Designing a minibinder against bacterial ribonuclease HII

An arginine flanked by glycines marks this site on bacterial ribonuclease HII, an enzyme that cuts the RNA in RNA–DNA hybrids. The binder is a 65-residue protein with three helices. All structures here are computed, and every statement about binding is a prediction drawn from them, with nothing measured.

Target sequence: MTKSAIIVGVDEVGRGPLVGSVVAGAVILPDDFYLPELTDSKKLSEKKREILYAQITEQCQWAVGESDANEIDSINILQGTMLAMKRAVENLNIKYDRVLVDGNRCPELHNCRAIIKGDLSEPVISAASIIAKVTRDRQMFELDKLHPKYGFSKHKGYGTRQHLEALAEFGAIDNQHRFSFSPIKNLYHH

Starting binder sequence: MSPRDELYDLMDALYEASMEDGNEAPFARQYGGDPTPPEEDTPQSRLYARMAREIEEAWRRLLNQ

The two are predicted to dock like this:
Amino acid sequence: MTKSAIIVGVDEVGRGPLVGSVVAGAVILPDDFYLPELTDSKKLSEKKREILYAQITEQCQWAVGESDANEIDSINILQGTMLAMKRAVENLNIKYDRVLVDGNRCPELHNCRAIIKGDLSEPVISAASIIAKVTRDRQMFELDKLHPKYGFSKHKGYGTRQHLEALAEFGAIDNQHRFSFSPIKNLYHH
Amino acid sequence: MSPRDELYDLMDALYEASMEDGNEAPFARQYGGDPTPPEEDTPQSRLYARMAREIEEAWRRLLNQ
Repeated sequence: MTKSAIIVGVDEVGRGPLVGSVVAGAVILPDDFYLPELTDSKKLSEKKREILYAQITEQCQWAVGESDANEIDSINILQGTMLAMKRAVENLNIKYDRVLVDGNRCPELHNCRAIIKGDLSEPVISAASIIAKVTRDRQMFELDKLHPKYGFSKHKGYGTRQHLEALAEFGAIDNQHRFSFSPIKNLYHH
Repeated sequence: MSPRDELYDLMDALYEASMEDGNEAPFARQYGGDPTPPEEDTPQSRLYARMAREIEEAWRRLLNQ
């Protein structure tokens, strides 16, 4: 063996929200990577996720890929998710030997394997999930600054009471809300 | 309880359950039209799918008032 295989871990976040991008993280762990707090990522606080994000981005090769609300409306959420994951891997700009993707479906990538609950079993996928989650959460905090009446910093764009009440009162936001998603579509086509 | 309160309680319950499980599939399938089957066909996955359908129906009814 002349060198270690280069394994990319991939996970996405934001398939379910009514607003914003679907975001994918792509990560390659160095051979000597050690981050024990990563192995128990369930129910992490926002603050703790930011700490892990900083450690991952300092120690690993990483990238993100996205598909925004307009693109999702054009090609649907499944294809937008696949494209976000593909973009995340391509944005690494590194030749890789294998891609491990969380879930049950691979994007169009060479040597890809989908791993059900991979964010729990594969450290490289767990790291990618942190990258994706923190990236998208920051986008929701920024959107909240621009449109403070919707609650984006709290519900992260998911269809909670606060979000739907705001939609009924203030309407959907052009270029941000996913007009192809049924709760938004129903607001304008009932 | 009003139809609006029932809708909002159901929405918050689905959100909390999905976040506890780290599972976006019910939202993506019901709201976004993602045809991907659930990773596992369990009583829990079927419950989430039903909740998402009921939310959409109740939302329509609320908007038609």

In the starting design, binder helix 1 lies along target Y158, T160, R161, L164 and E165. Helix 2 meets the arginine loop, target G14, R15 and G16, and reaches target F181 to P183. The binder loop that follows passes target L78, N104 and I116, and helix 3 covers target P183, N186 and L187. Substitutions always refer to the binder, and each variant is made from the best design so far.

The first variant is M11W, in helix 1. It is predicted to hurt binding badly. Binder M11 rests against target L164, and with tryptophan there the complex has no reliable placement. A rigid double ring is probably too bulky for a space that a flexible methionine fits. The starting design stays.

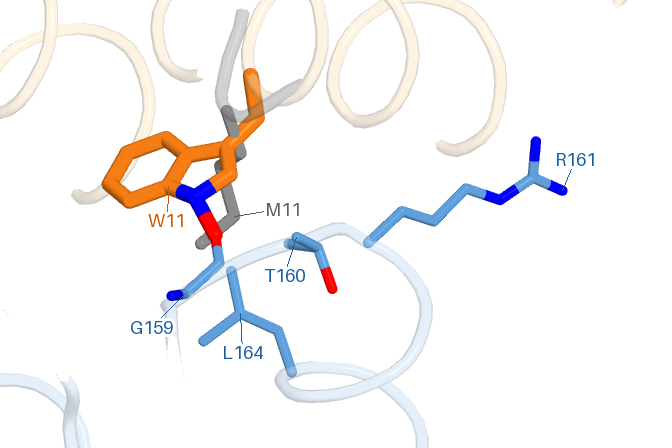
M11W beside target G159, T160, R161 and L164, with the old side chain in gray, the new one in orange and target residues in blue. Throughout, dashed lines are the polar contacts of just the one model drawn; some don't hold up in repeat predictions, and the text doesn't count them.

The variant combining Y8R in helix 1 with A28L in helix 2 is predicted to bind far worse. Binder Y8 lies against target R161 and E165, and binder A28 against target R15. The variant finds no dependable binding position and is dropped. An arginine could repel target R161, or a leucine could crowd target R15, but the two effects cannot be separated.

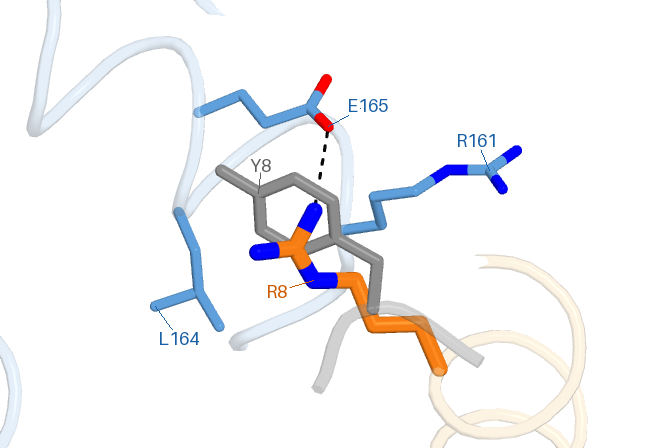
Y8R with target R161, L164 and E165.

P37Y in the loop, with N64S in helix 3, is expected to lower affinity sharply. Binder P37 hydrogen bonds to target N104 through its backbone, while binder N64 only grazes target H190. How the variant would dock is uncertain. Replacing proline may loosen the loop, though neither substitution is tested alone, and neither is kept.

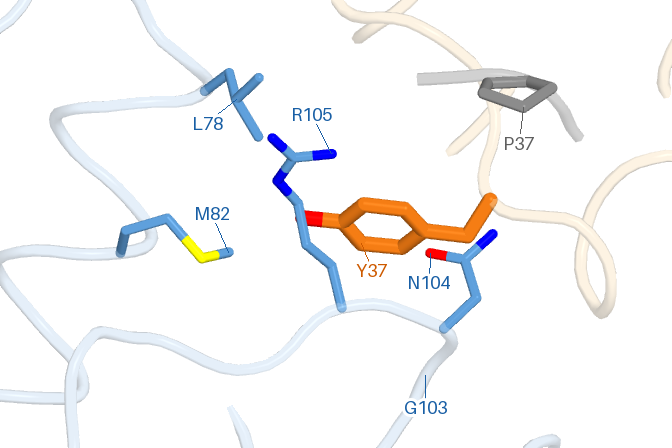
P37Y near target L78, N104 and R105, with the variant laid onto the earlier design's pose.

Relative to the starting design, E20Y in helix 1 makes a much poorer predicted binder. Binder E20 only brushes target K42, yet the tyrosine variant has no trustworthy bound structure. So faint a contact does not explain the loss. The glutamate stays.

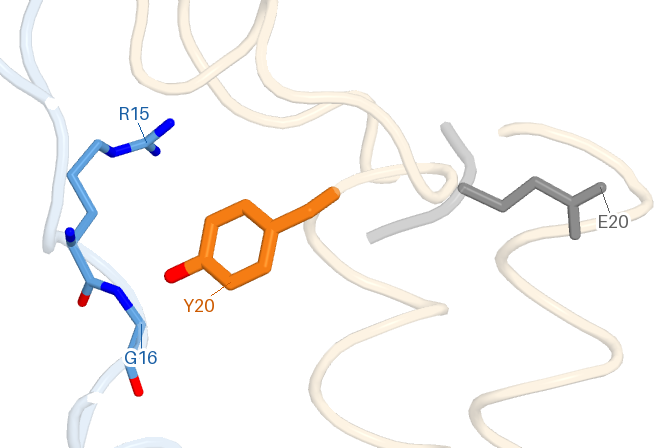
E20Y near target R15 and G16, with the variant laid onto the earlier design's pose.

The predicted effect of S18A in helix 1 together with A25G in helix 2 is favorable. Binder position 18 makes no lasting target contact as either residue, and position 25 stays at the fringe of target R15. Elsewhere, binder M11 gains contact with target T160, and binder R29 comes near the like charge of target R15. Binder D34 loses its contact with target L78, and binder P37 its hydrogen bond to target N104. Smaller side chains may let the helices settle differently, but the contacts give no clear cause. Both substitutions are carried forward in the new best design so far.

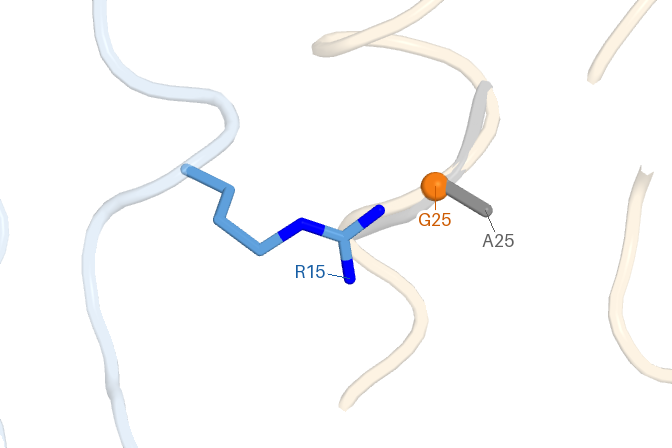
A25G beside target R15.

According to the prediction, the loop variant E40A binds far worse than the best design so far. Binder E40 forms a salt bridge with target K117, which alanine cannot make, and the variant cannot be placed reliably. The missing charge pair is a tempting explanation, but one substitution does not establish it. E40A is dropped.

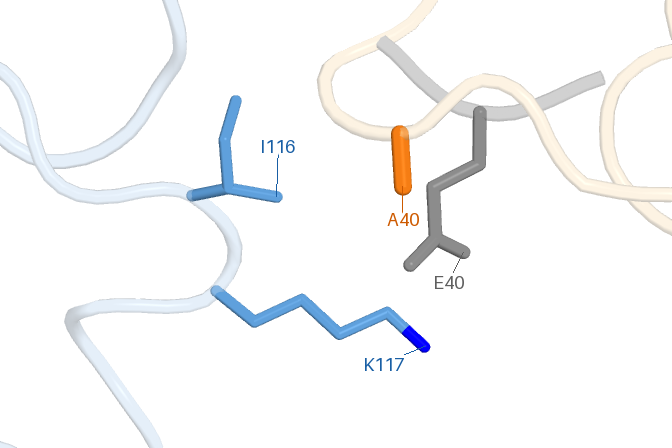
E40A with target I116 and K117.

Next is E20Q, which leaves predicted binding about the same. Binder E20 now lies against target K43, whereas glutamine only skims target K42 and K43. Binder L63 gains contact with target H190, and binder Y15 loses a hydrogen bond to the backbone of target K154. The negative charge at position 20 seems dispensable, so the tyrosine result more likely reflects size or shape. E20Q is not adopted.

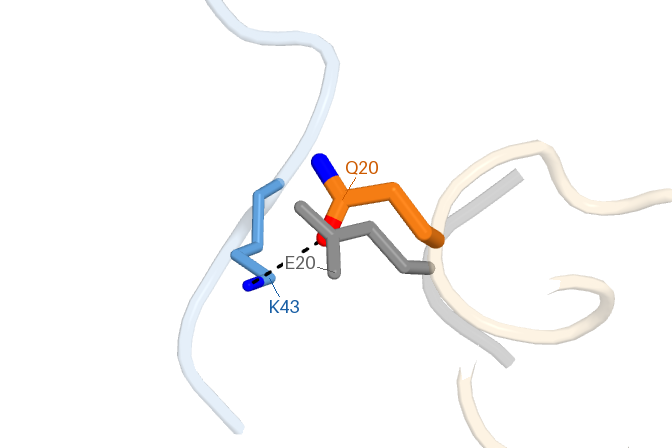
E20Q beside target K43.

The variant with E24I and Y31E, both in helix 2, is predicted to bind far worse. Binder E24 hydrogen bonds to the backbone of target G14, R15 and G16 and to target Y158, despite the like charge of target E12 nearby. Binder Y31 sits against target L18, F181 and P183 and shares a backbone hydrogen bond with target S182. Isoleucine has no polar side chain to offer the loop, and glutamate brings charge to a nonpolar patch. Either could explain why no convincing complex forms, and both are dropped.

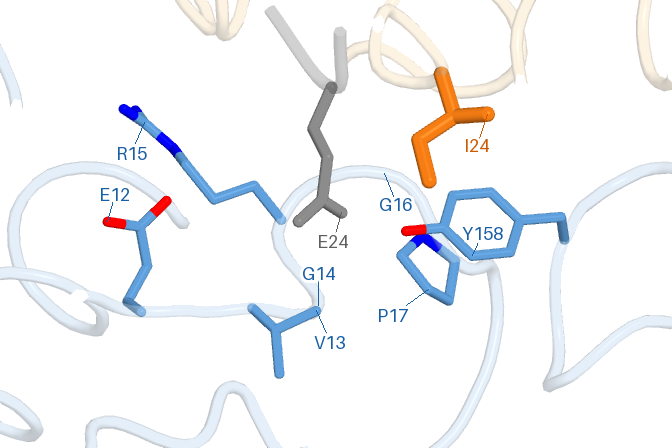
E24I with target E12, the loop around target R15, and target Y158.

E20N with E39D is expected to reduce affinity greatly. Binder E20 contacts target K43, and binder E39, in the loop, contacts target N104 and I116. Both replacements are shorter and still polar, yet the variant's position on the target is unresolved. Lost reach or altered backbone preferences could be responsible, at either position. Neither is kept.

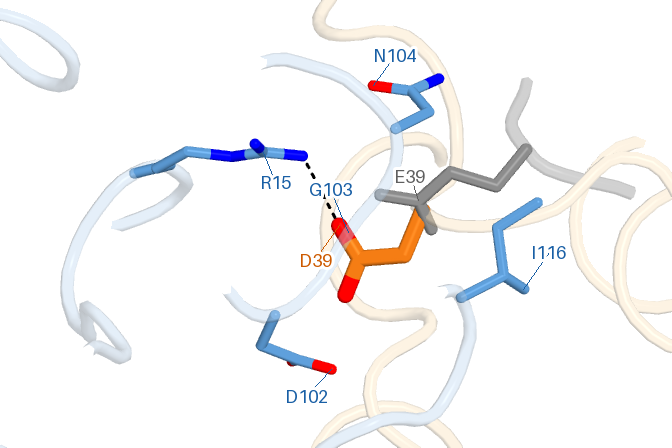
E39D with target R15, D102, G103, N104 and I116.

Compared with the best design so far, W59Y in helix 3 gives a much poorer predicted binder. Binder W59 spans target L164, A168 and P183 and hydrogen bonds to the backbone of that proline. With tyrosine there is no credible docked arrangement. The smaller ring probably cannot cover the same nonpolar surface or put a hydrogen bond donor in the same place. Tryptophan stays.

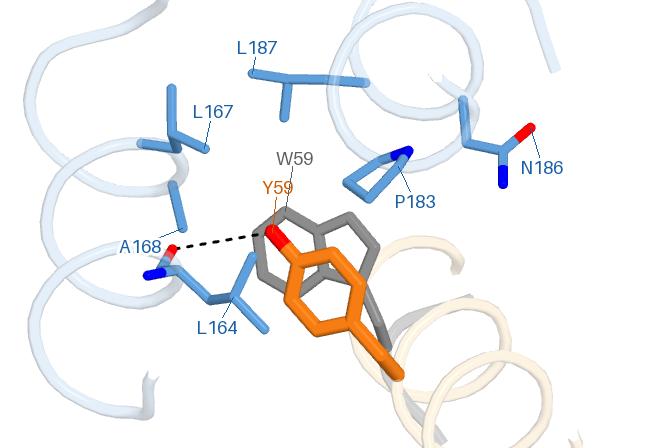
W59Y among target L164, A168, P183, N186 and L187.

The computed effect of Y31N with L63Y in helix 3 is strongly detrimental. Binder N31 keeps the contacts with target F181, S182 and P183 and adds a hydrogen bond to the backbone of target G16, but no longer reaches target L18. Binder Y63 keeps target N186 and loses target L187. Helix 1 contacts also shift, including a new salt bridge from binder D9 to target R161. The new polar bonds may not make up for losing contact with the leucines, though the blame cannot be divided. The pair is dropped.

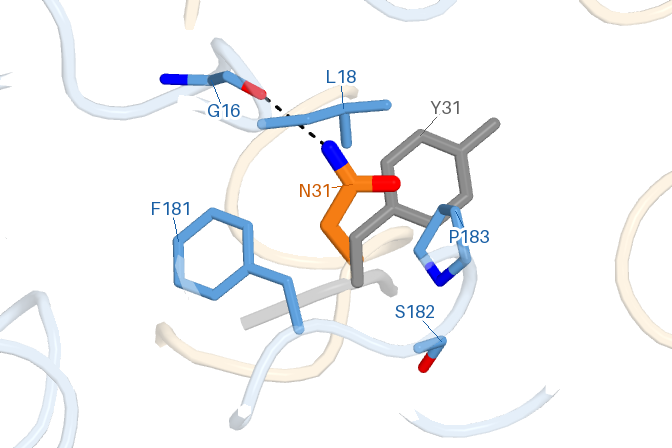
Y31N with target G16, L18, F181, S182 and P183.

According to the prediction, Y31W with E40L binds about as well as the best design so far. Binder W31 retains target L18, P183 and the backbone bond to target S182, while giving up target F181. Binder Y15 loses its contacts with target K154 and H155. A large aromatic ring appears acceptable at position 31. Binder L40 has no lasting target contact, so the salt bridge to target K117 is gone without a net penalty. Unless tryptophan compensates, that bridge alone does not explain the E40A result. Neither substitution is adopted.

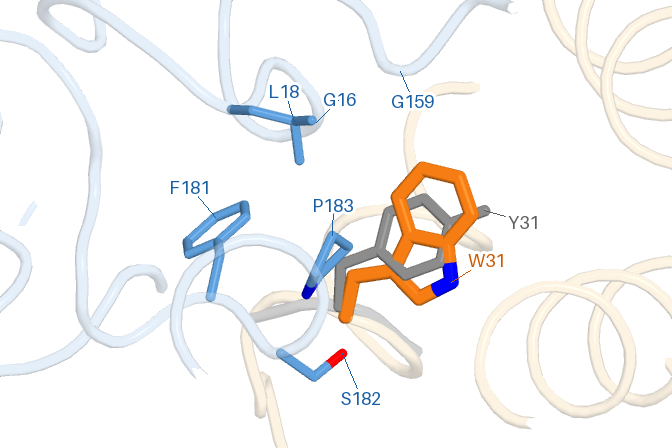
Y31W with target G16, L18, F181, S182 and P183.

E56Y, in helix 3, comes next, and it is predicted to hurt binding. Binder E56 hydrogen bonds to target S182 and N186. Tyrosine keeps the bond to target N186 and leans on target S182 and P183, while binder M11 loses contact with target T160. A ring may suit this polar spot less well than a carboxylate does. The glutamate stays.

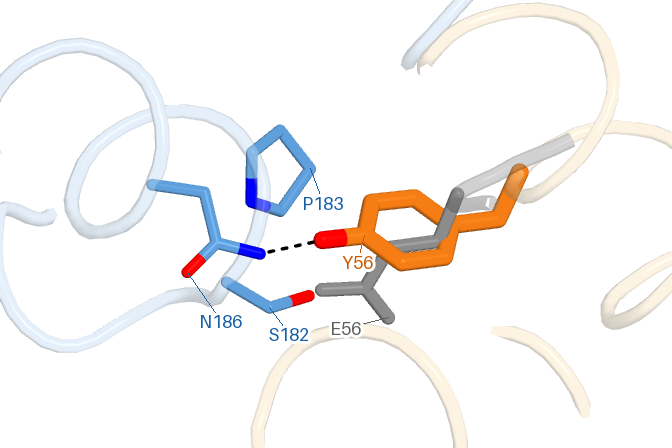
E56Y with target S182, P183 and N186.

The loop variant E39P is predicted to bind far better. Binder E39 lies against target N104 and I116, which proline only just reaches, so the new contacts are elsewhere. Binder D5 gains a backbone hydrogen bond to target R161, binder D9 forms a salt bridge with the same arginine, and binder Y8 meets target L164. Binder M11 loses target T160, and binder Y15 loses its backbone partners, target K154 and H155. Proline may stiffen the loop in a shape that seats the helices well. Similar helix 1 shifts appear with Y31N and L63Y, however, so they cannot be the whole explanation. E39P is carried forward.

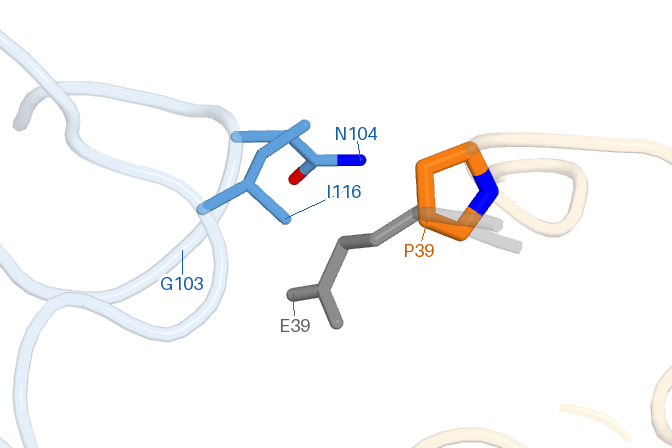
E39P beside target G103, N104 and I116.

Q30A in helix 2 with L62F in helix 3 is expected to leave affinity about unchanged. Binder position 30 hydrogen bonds to target S182 through its backbone, which alanine does as well as glutamine. Binder L62 has no regular target partner, and phenylalanine only skims target L187. Neither side chain seems to contribute much, and the pair is not adopted.

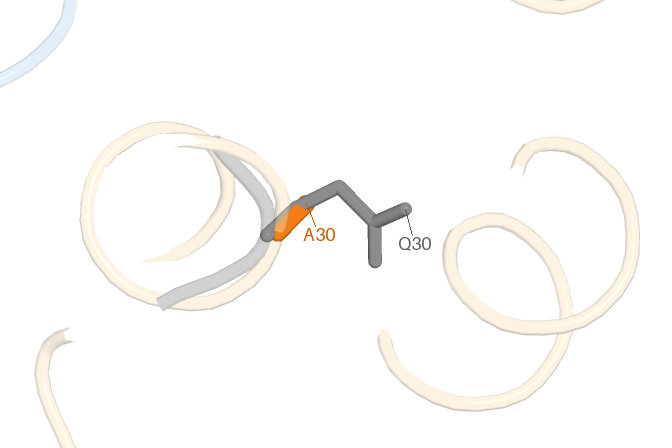
Q30A, with no target residue close enough to be drawn.

The best design overall carries S18A, A25G and E39P. It is predicted to bind far better than the starting design, and its interface is modelled with confidence.

Final binder sequence: MSPRDELYDLMDALYEAAMEDGNEGPFARQYGGDPTPPPEDTPQSRLYARMAREIEEAWRRLLNQ

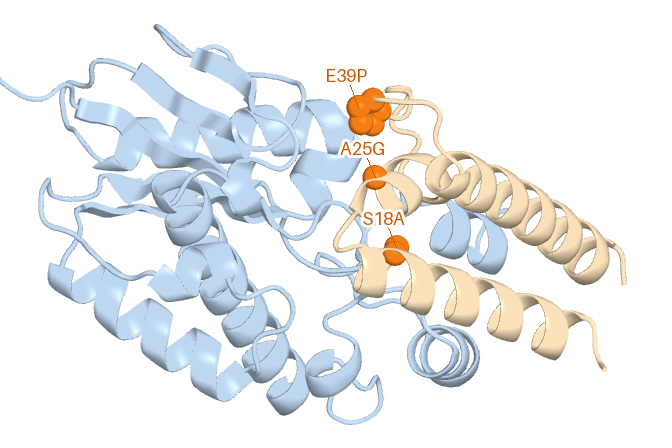
The final complex, with the target in pale blue, the binder in pale orange and the side chains that differ from the start as orange spheres.

The predictions favor a binder that pairs polar groups with the target's arginines and covers the nonpolar surface around target P183. In the final model, binder D5, D9 and D12 engage target R161, binder D34 pairs with target R15, and binder E24 hydrogen bonds to the backbone around that arginine. Binder Y15, M19 and F27 gather at target Y158. These roles rest mainly on modelled contacts, since none of these residues is changed alone.

For nonpolar cover, the predictions favor a flexible methionine at binder position 11, against target L164 and P183, and tryptophan at position 59, against target P183, N186 and L187. Position 31 appears to want a large aromatic ring reaching target L18 and P183, and position 56 does better with glutamate than with tyrosine. At the margins, proline is favored at position 39, as is the pairing of alanine at 18 with glycine at 25. The predictions argue against extra bulk at positions 11 and 20, a smaller ring at 59, alanine at 40 and, less certainly, a small or charged polar side chain at 31.